A nanobody against a ubiquitin-like domain from Coriobacteriaceae

The target was a ubiquitin-like domain-containing protein from Coriobacteriaceae: MAKVMFDVLLPSTGRHYDFWVPEDMPMQQVSQLVAEAMQVAEPDYYEAAPDAALMYVPTGEIQEPSATAAEIGFTDGDAFVLV

The starting binder was this nanobody: QVQLQESGGGLVQAGGSLRLSCAASGNPISIRTVGWYRQAPGKEREFVAAIFSYDVILYADSVKGRFTISRDNAKNTVYLQMNSLKPEDTAVYYCASGKEKYWGQGTQVTVSS

The two are predicted to dock like this:
Amino acid sequence: MAKVMFDVLLPSTGRHYDFWVPEDMPMQQVSQLVAEAMQVAEPDYYEAAPDAALMYVPTGEIQEPSATAAEIGFTDGDAFVLV
Amino acid sequence: QVQLQESGGGLVQAGGSLRLSCAASGNPISIRTVGWYRQAPGKEREFVAAIFSYDVILYADSVKGRFTISRDNAKNTVYLQMNSLKPEDTAVYYCASGKEKYWGQGTQVTVSS
Repeated sequence: MAKVMFDVLLPSTGRHYDFWVPEDMPMQQVSQLVAEAMQVAEPDYYEAAPDAALMYVPTGEIQEPSATAAEIGFTDGDAFVLV
Repeated sequence: QVQLQESGGGLVQAGGSLRLSCAASGNPISIRTVGWYRQAPGKEREFVAAIFSYDVILYADSVKGRFTISRDNAKNTVYLQMNSLKPEDTAVYYCASGKEKYWGQGTQVTVSS
């Protein structure tokens, strides 16, 4: 399964995390898996919520739920904030 | 129940490589998520890398570009390939599964100058 790497900022830690996610997965599912993974990795600083989202830094926008990284054209190192 | 066994630790010179293994047995759902953590003397345990459902992978910033996590589903084994090792990587490395409910015994990694 082809993957793309997102550079994800977690505001509560101020740190960046590299997430390798399937490029053909709907962004809504990507956001939920990233949130759940971040809660596992940083349980003292993050609690996953059903409305967690990845905000794309260059545009400040959250992606269409059904769109994939491949369809949008995200590439390795694209920057997001986990909100 | 879940059992985890780390192996592959040792002494290596700076710039060298090691591959750690985490052999897992038990509930298949509980061993689907496996993470690596490390603890140096006098420091808190810190997250290193993890592999999740759909092989979603997460790395801590301190190891990106140097460490690679992978999984062999046939052997129920997760690997941590550690390249370009630095003295700061010296720690006991633990694997954990089941959202950190189950932990291995740890394996010592020592990186000398």

The site spanned a target strand, H16 to P22, and a helical face carrying L33, E36, A37, V40 and A41. In the nanobody, numbered sequentially, CDR2 residues I57 and Y59 made backbone hydrogen bonds with target W20 and D18. Binder L58 lay against Y17 and F19, F52 against A37 and V40, and Y54 against M25 and L33. All structures and outcomes here are model predictions, and experiments might disagree. Each variant was built on, and compared with, the best design so far, the incumbent.

Given F52R and I57T in CDR2, the binder was predicted to bind far worse. No reliable pose emerged, so the new contacts were unknown. Arginine may have been a poor match for nonpolar target A37 and V40, but the two changes were not separated.

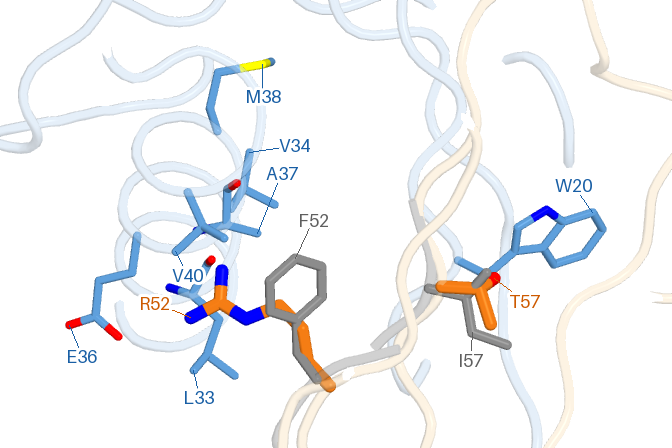
F52R and I57T laid onto the earlier design's pose near target W20, A37 and V40, with old side chains gray, new ones orange and target residues blue. Only one of the repeated predictions is pictured each time, with dashes for its possible hydrogen bonds; the text goes by what most predictions agree on, which may be fewer bonds.

Under L58F and Y59L, predicted affinity fell. The original residues had covered the target strand from Y17 to W20, and their replacements could not be placed with confidence. Phenylalanine may have crowded that space, though either change could have been responsible.

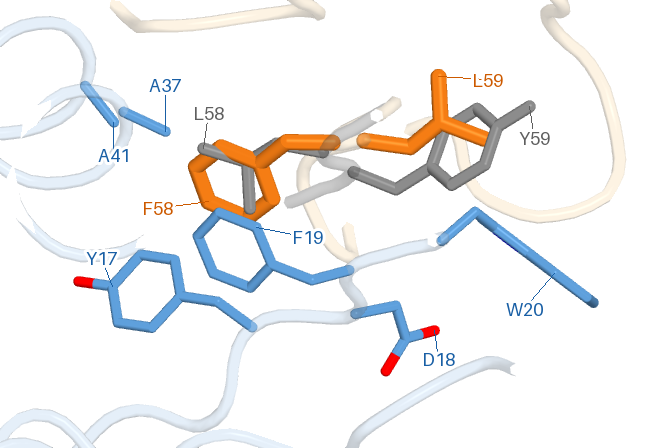
L58F and Y59L near target Y17, D18, F19 and W20.

Next came F52L with the CDR3 change E100N, and the computed consequence was a large gain. Leucine lay against target E36 and A37, leaving V40. Where binder E100 had only grazed V40 and P43, asparagine hydrogen-bonded to the V40 backbone, something its amide can do as a donor and a carboxylate cannot. The credit belonged to the pair, which entered the incumbent.

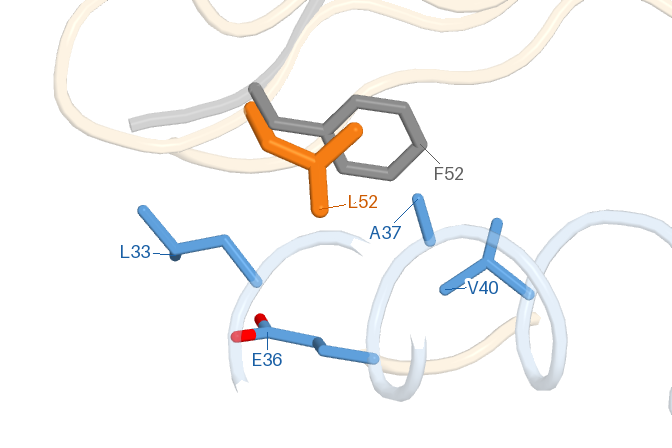
F52L beside target E36, A37 and V40.

For L58A, the prediction was much stronger binding, and this change was kept too. Leucine had by now touched target Y17, F19 and A37. Alanine touched only F19, while the binder's framework F47 gained contact with Y17. I infer that the smaller side chain let the surfaces settle together.

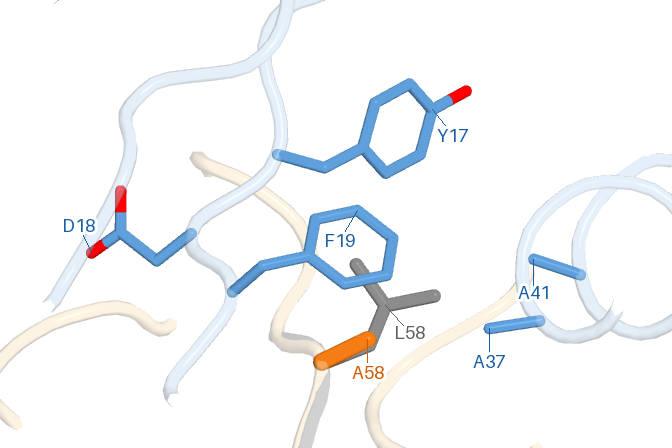
L58A facing target Y17, F19 and A37.

A58M, Y59M and N100F together were expected to weaken binding greatly. M58 reached beyond target F19 to Y17, A37, M38 and A41. But M59 kept only its backbone bond, F100 traded the hydrogen bond to V40 for nonpolar contact, and binder V56 left L33. Renewed bulk at 58 was one plausible cause among several.

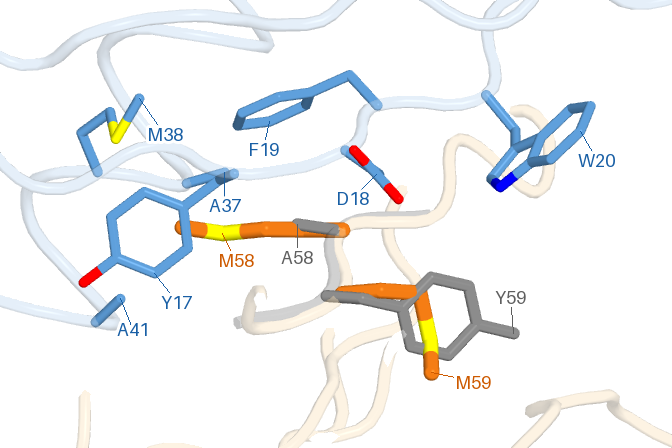
A58M and Y59M among target Y17, D18, F19, W20 and M38.

With Y59F, the binder was predicted to bind about as before, so the incumbent stayed. The ring still lay on target W20 and the backbone still bonded to D18. Packing against D18 lapsed, as did binder Y54's contact with L33, but the hydroxyl seemed dispensable.

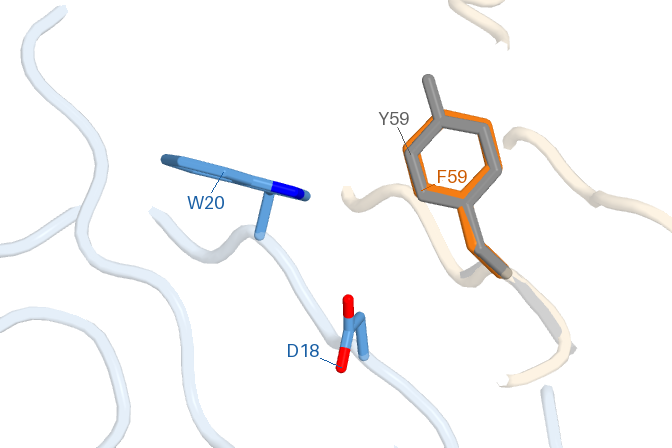
Y59F beside target D18 and W20.

Under L52V, S53I and K99M, modelled affinity hardly moved. V52 added target L33 to E36 and A37, I53 rested on L33 where serine had only brushed it, and M99 covered E36, Q39 and V40 where lysine had skimmed V40. Binder T33 also bonded to E36, while Y54 left L33. The broader interface brought no net benefit and was not kept.

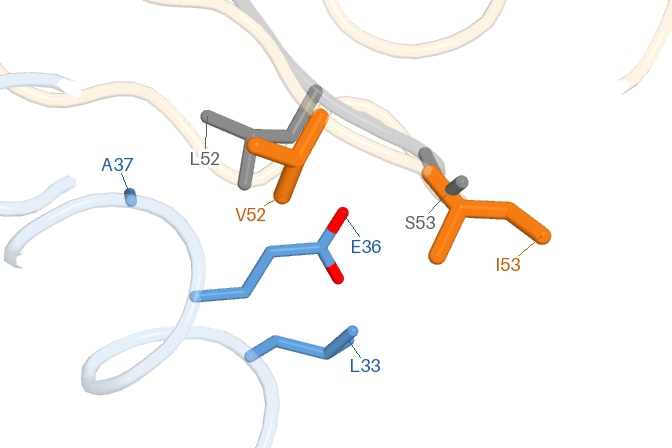
L52V and S53I against target L33, E36 and A37.

L52I, D55Y and Y59Q produced a large computed loss. I52 added target V40, and Q59 retained W20 and the backbone bond to D18. Y55 kept its backbone bond to K3 and settled on M25, while binder Y54 lost both M25 and L33. Perhaps the new ring displaced its neighbour. A new salt bridge from binder K64 to target D18 did not compensate.

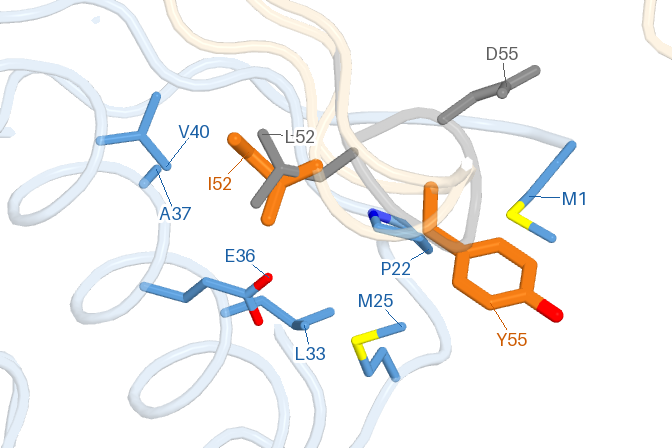
L52I and D55Y near target M25, L33, A37 and V40.

For L52M with Y59H, the model called binding weaker than the incumbent's. Methionine exchanged target E36 for L33 while holding A37. Histidine kept the backbone bond to D18 but no longer packed against D18 or W20, and the K64 salt bridge appeared again. Neither change could be blamed individually.

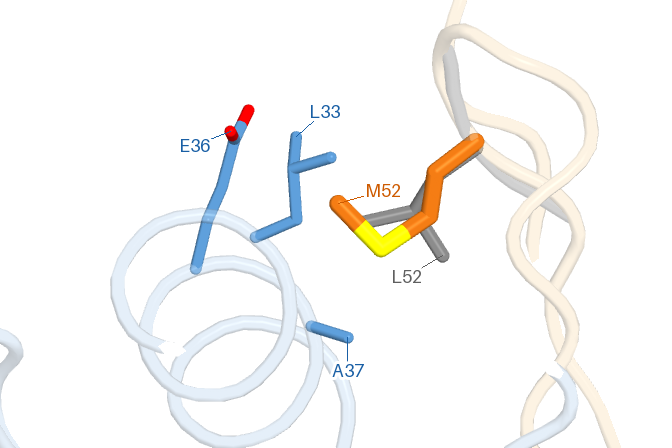
L52M beside target L33, E36 and A37.

Y59E alone was expected to leave binding essentially unchanged. Glutamate gave up tyrosine's packing and put a negative charge near target D18, yet the backbone bond survived. That suggested the main chain mattered more here than the ring, and it cautioned against blaming position 59 for the earlier combined losses.

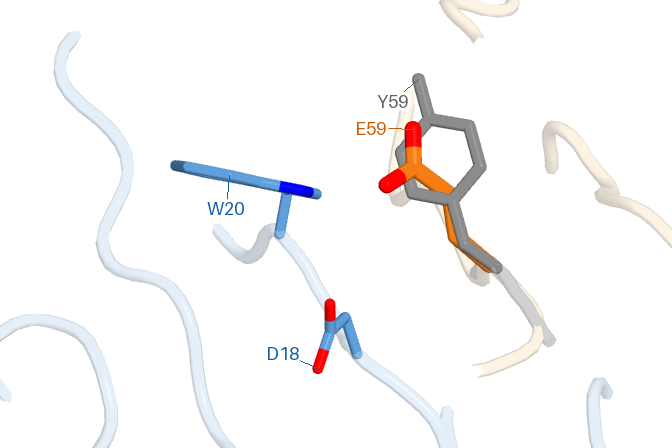
Y59E near target D18 and W20.

Given V56L in CDR2, the binder was likely to bind no differently, according to the model. Valine had touched target L33, and leucine extended to F19 and V21 as well. There was apparently room for the larger group but no reward, so valine stayed.

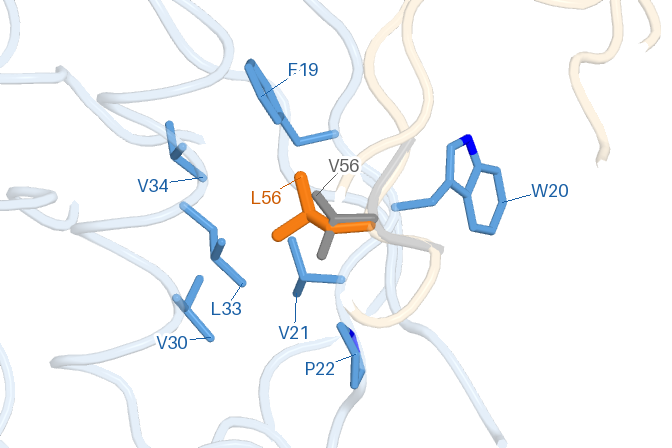
V56L among target F19, V21 and L33.

Under D55S, predicted affinity dropped sharply. The backbone bond to target K3 remained, serine touched P22, and the K64 salt bridge formed, but binder Y54 came away from M25 and L33, just as in the variant containing D55Y. Aspartate may have shaped the turn that presents Y54, or its charge may have complemented K3.

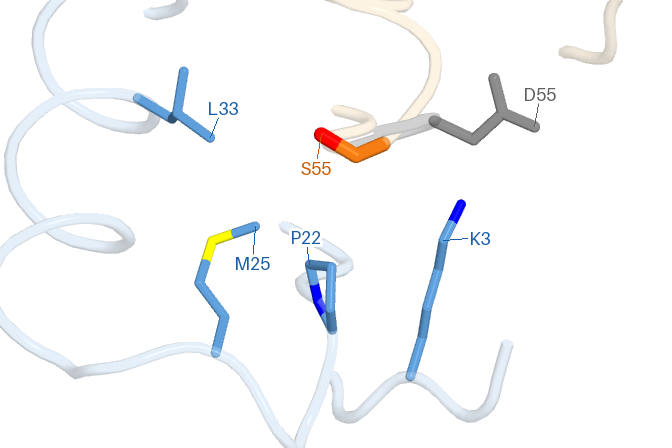
D55S near target K3, P22, M25 and L33.

Y54F made no appreciable difference to computed binding, and tyrosine stayed. Phenylalanine lost target L33 but held M25, suggesting that a ring against the methionine was sufficient without the hydroxyl.

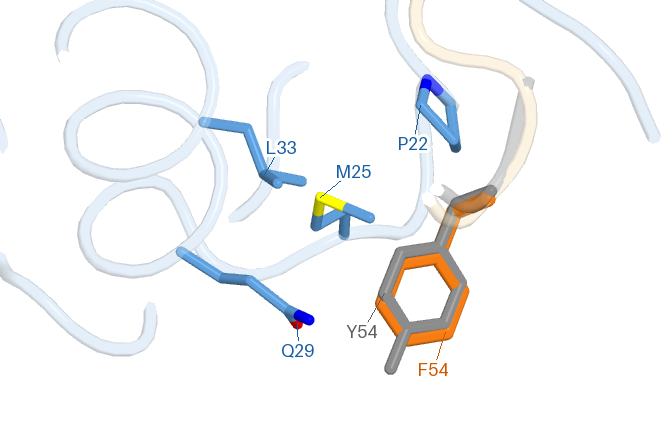
Y54F beside target M25 and L33.

For I57F with N100M, the prediction was weaker binding. F57 preserved isoleucine's contacts with target W20 and added K3, but binder D55 lost its bond to K3 and Y59 stopped packing on D18. M100 touched V40 without bonding to its backbone. As with N100F, losing that bond accompanied a decline, though neither variant isolated it.

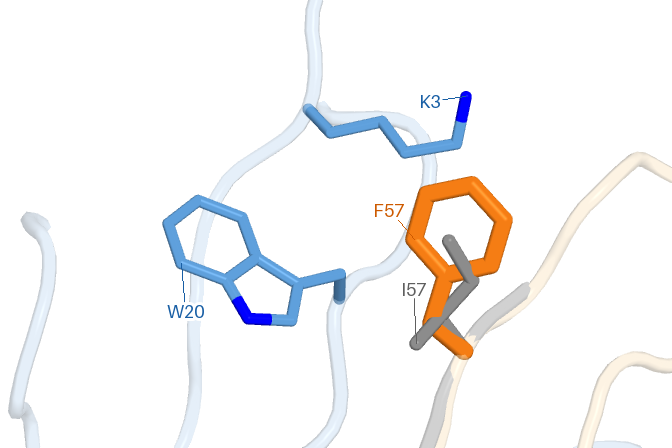
I57F near target K3 and W20.

R32T, I57L and K99F together were expected to strengthen binding, and all three joined the incumbent. Position 32, in CDR1, had no lasting target contact before or after, and L57 reproduced isoleucine's backbone bond and packing with target W20. The clearest difference was F99 resting on V40, which lysine had scarcely reached. A ring suits that nonpolar surface, but its contribution was not isolated.

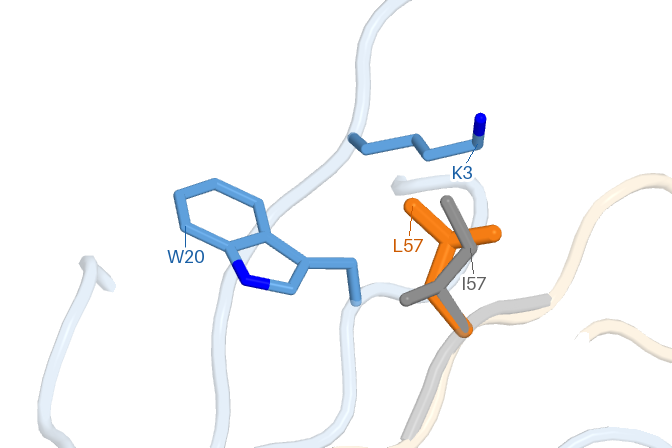
I57L near target K3 and W20.

With L57T, the binder was predicted to bind about as well, and leucine stayed. Threonine lost the packing against target W20 but kept the backbone bond, while binder V56 gained V21. This tolerance pointed toward F52R as the likelier problem in the first variant, although the background had since changed.

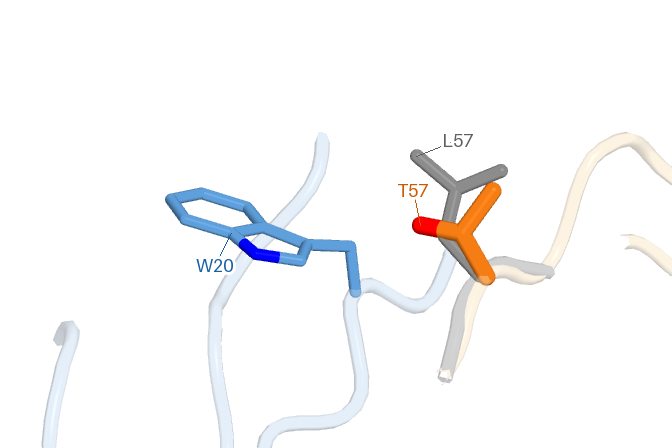
L57T beside target W20.

Under L52S, modelled affinity declined. Serine abandoned target E36 and A37 and only grazed L33. Binder T33, V56 and F99 picked up contacts, but D55 lost its bond to K3 and Y59 its packing on D18. A small polar group probably left the helix too poorly covered.

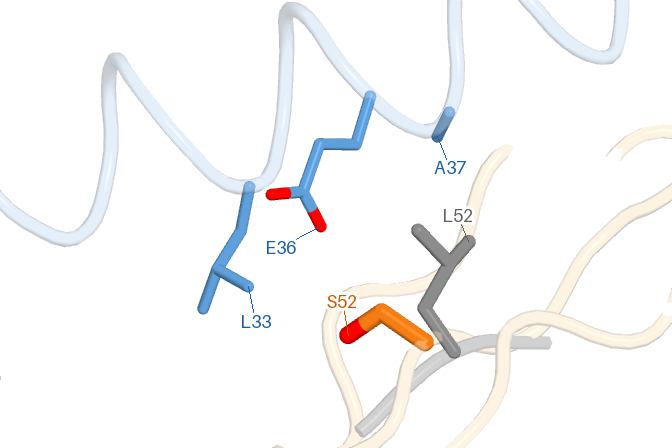
L52S facing target L33, E36 and A37.

Y54S with Y59V brought a large predicted loss. S54 only skimmed target P22, M25 and Q29, where tyrosine had lain on M25 and L33. V59 retained just its backbone bond, and binder D61 gained contact with H16. Since position 59 had tolerated losing its ring before, I suspect the missing ring at 54.

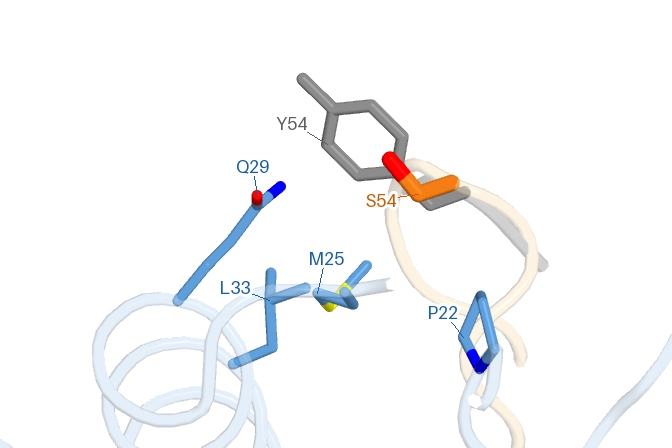
Y54S near target P22, M25, Q29 and L33.

The best design overall carried R32T, F52L, I57L, L58A, K99F and E100N. It had a confidently modelled interface and was predicted to bind far better than the start: QVQLQESGGGLVQAGGSLRLSCAASGNPISITTVGWYRQAPGKEREFVAAILSYDVLAYADSVKGRFTISRDNAKNTVYLQMNSLKPEDTAVYYCASGFNKYWGQGTQVTVSS

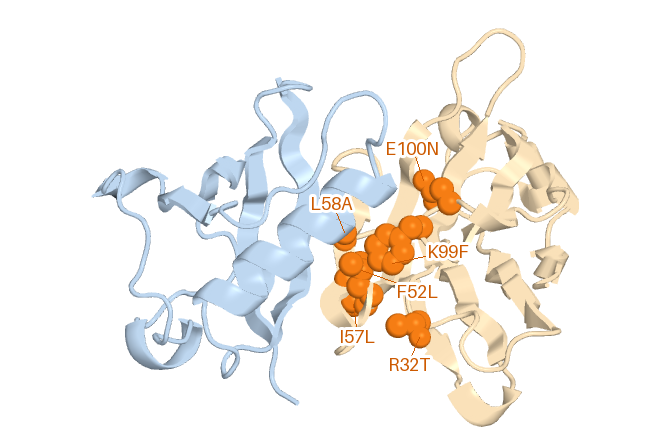
The whole final complex, with the target pale blue, the binder pale orange and side chains that differ from the start as orange spheres.

The predictions favored a binder that paired its backbone with the target's strand, with positions 57, 59 and 61 bonding to W20, D18 and H16. Side chains at 57 and 59 had some latitude. Position 58, facing target F19, did best as a small alanine, with binder F47 covering Y17 and A41. Against the helix, the predictions favored a medium aliphatic residue at 52. They also favored an aromatic ring at 54 against M25 and aspartate beside it at 55. Around target V40, the preferred design placed phenylalanine at 99 against the side chain, with binder N100 and Y37 bonding to the backbone, although the changes at 99 and 100 were only tested alongside others.

The predictions argued against bulk at 58, serine and probably arginine at 52, replacing D55, and probably removing the ring at 54 or the amide at 100. Extra contacts alone were a poor guide, and what seemed to count was keeping the strand paired while the helix and M25 stayed covered.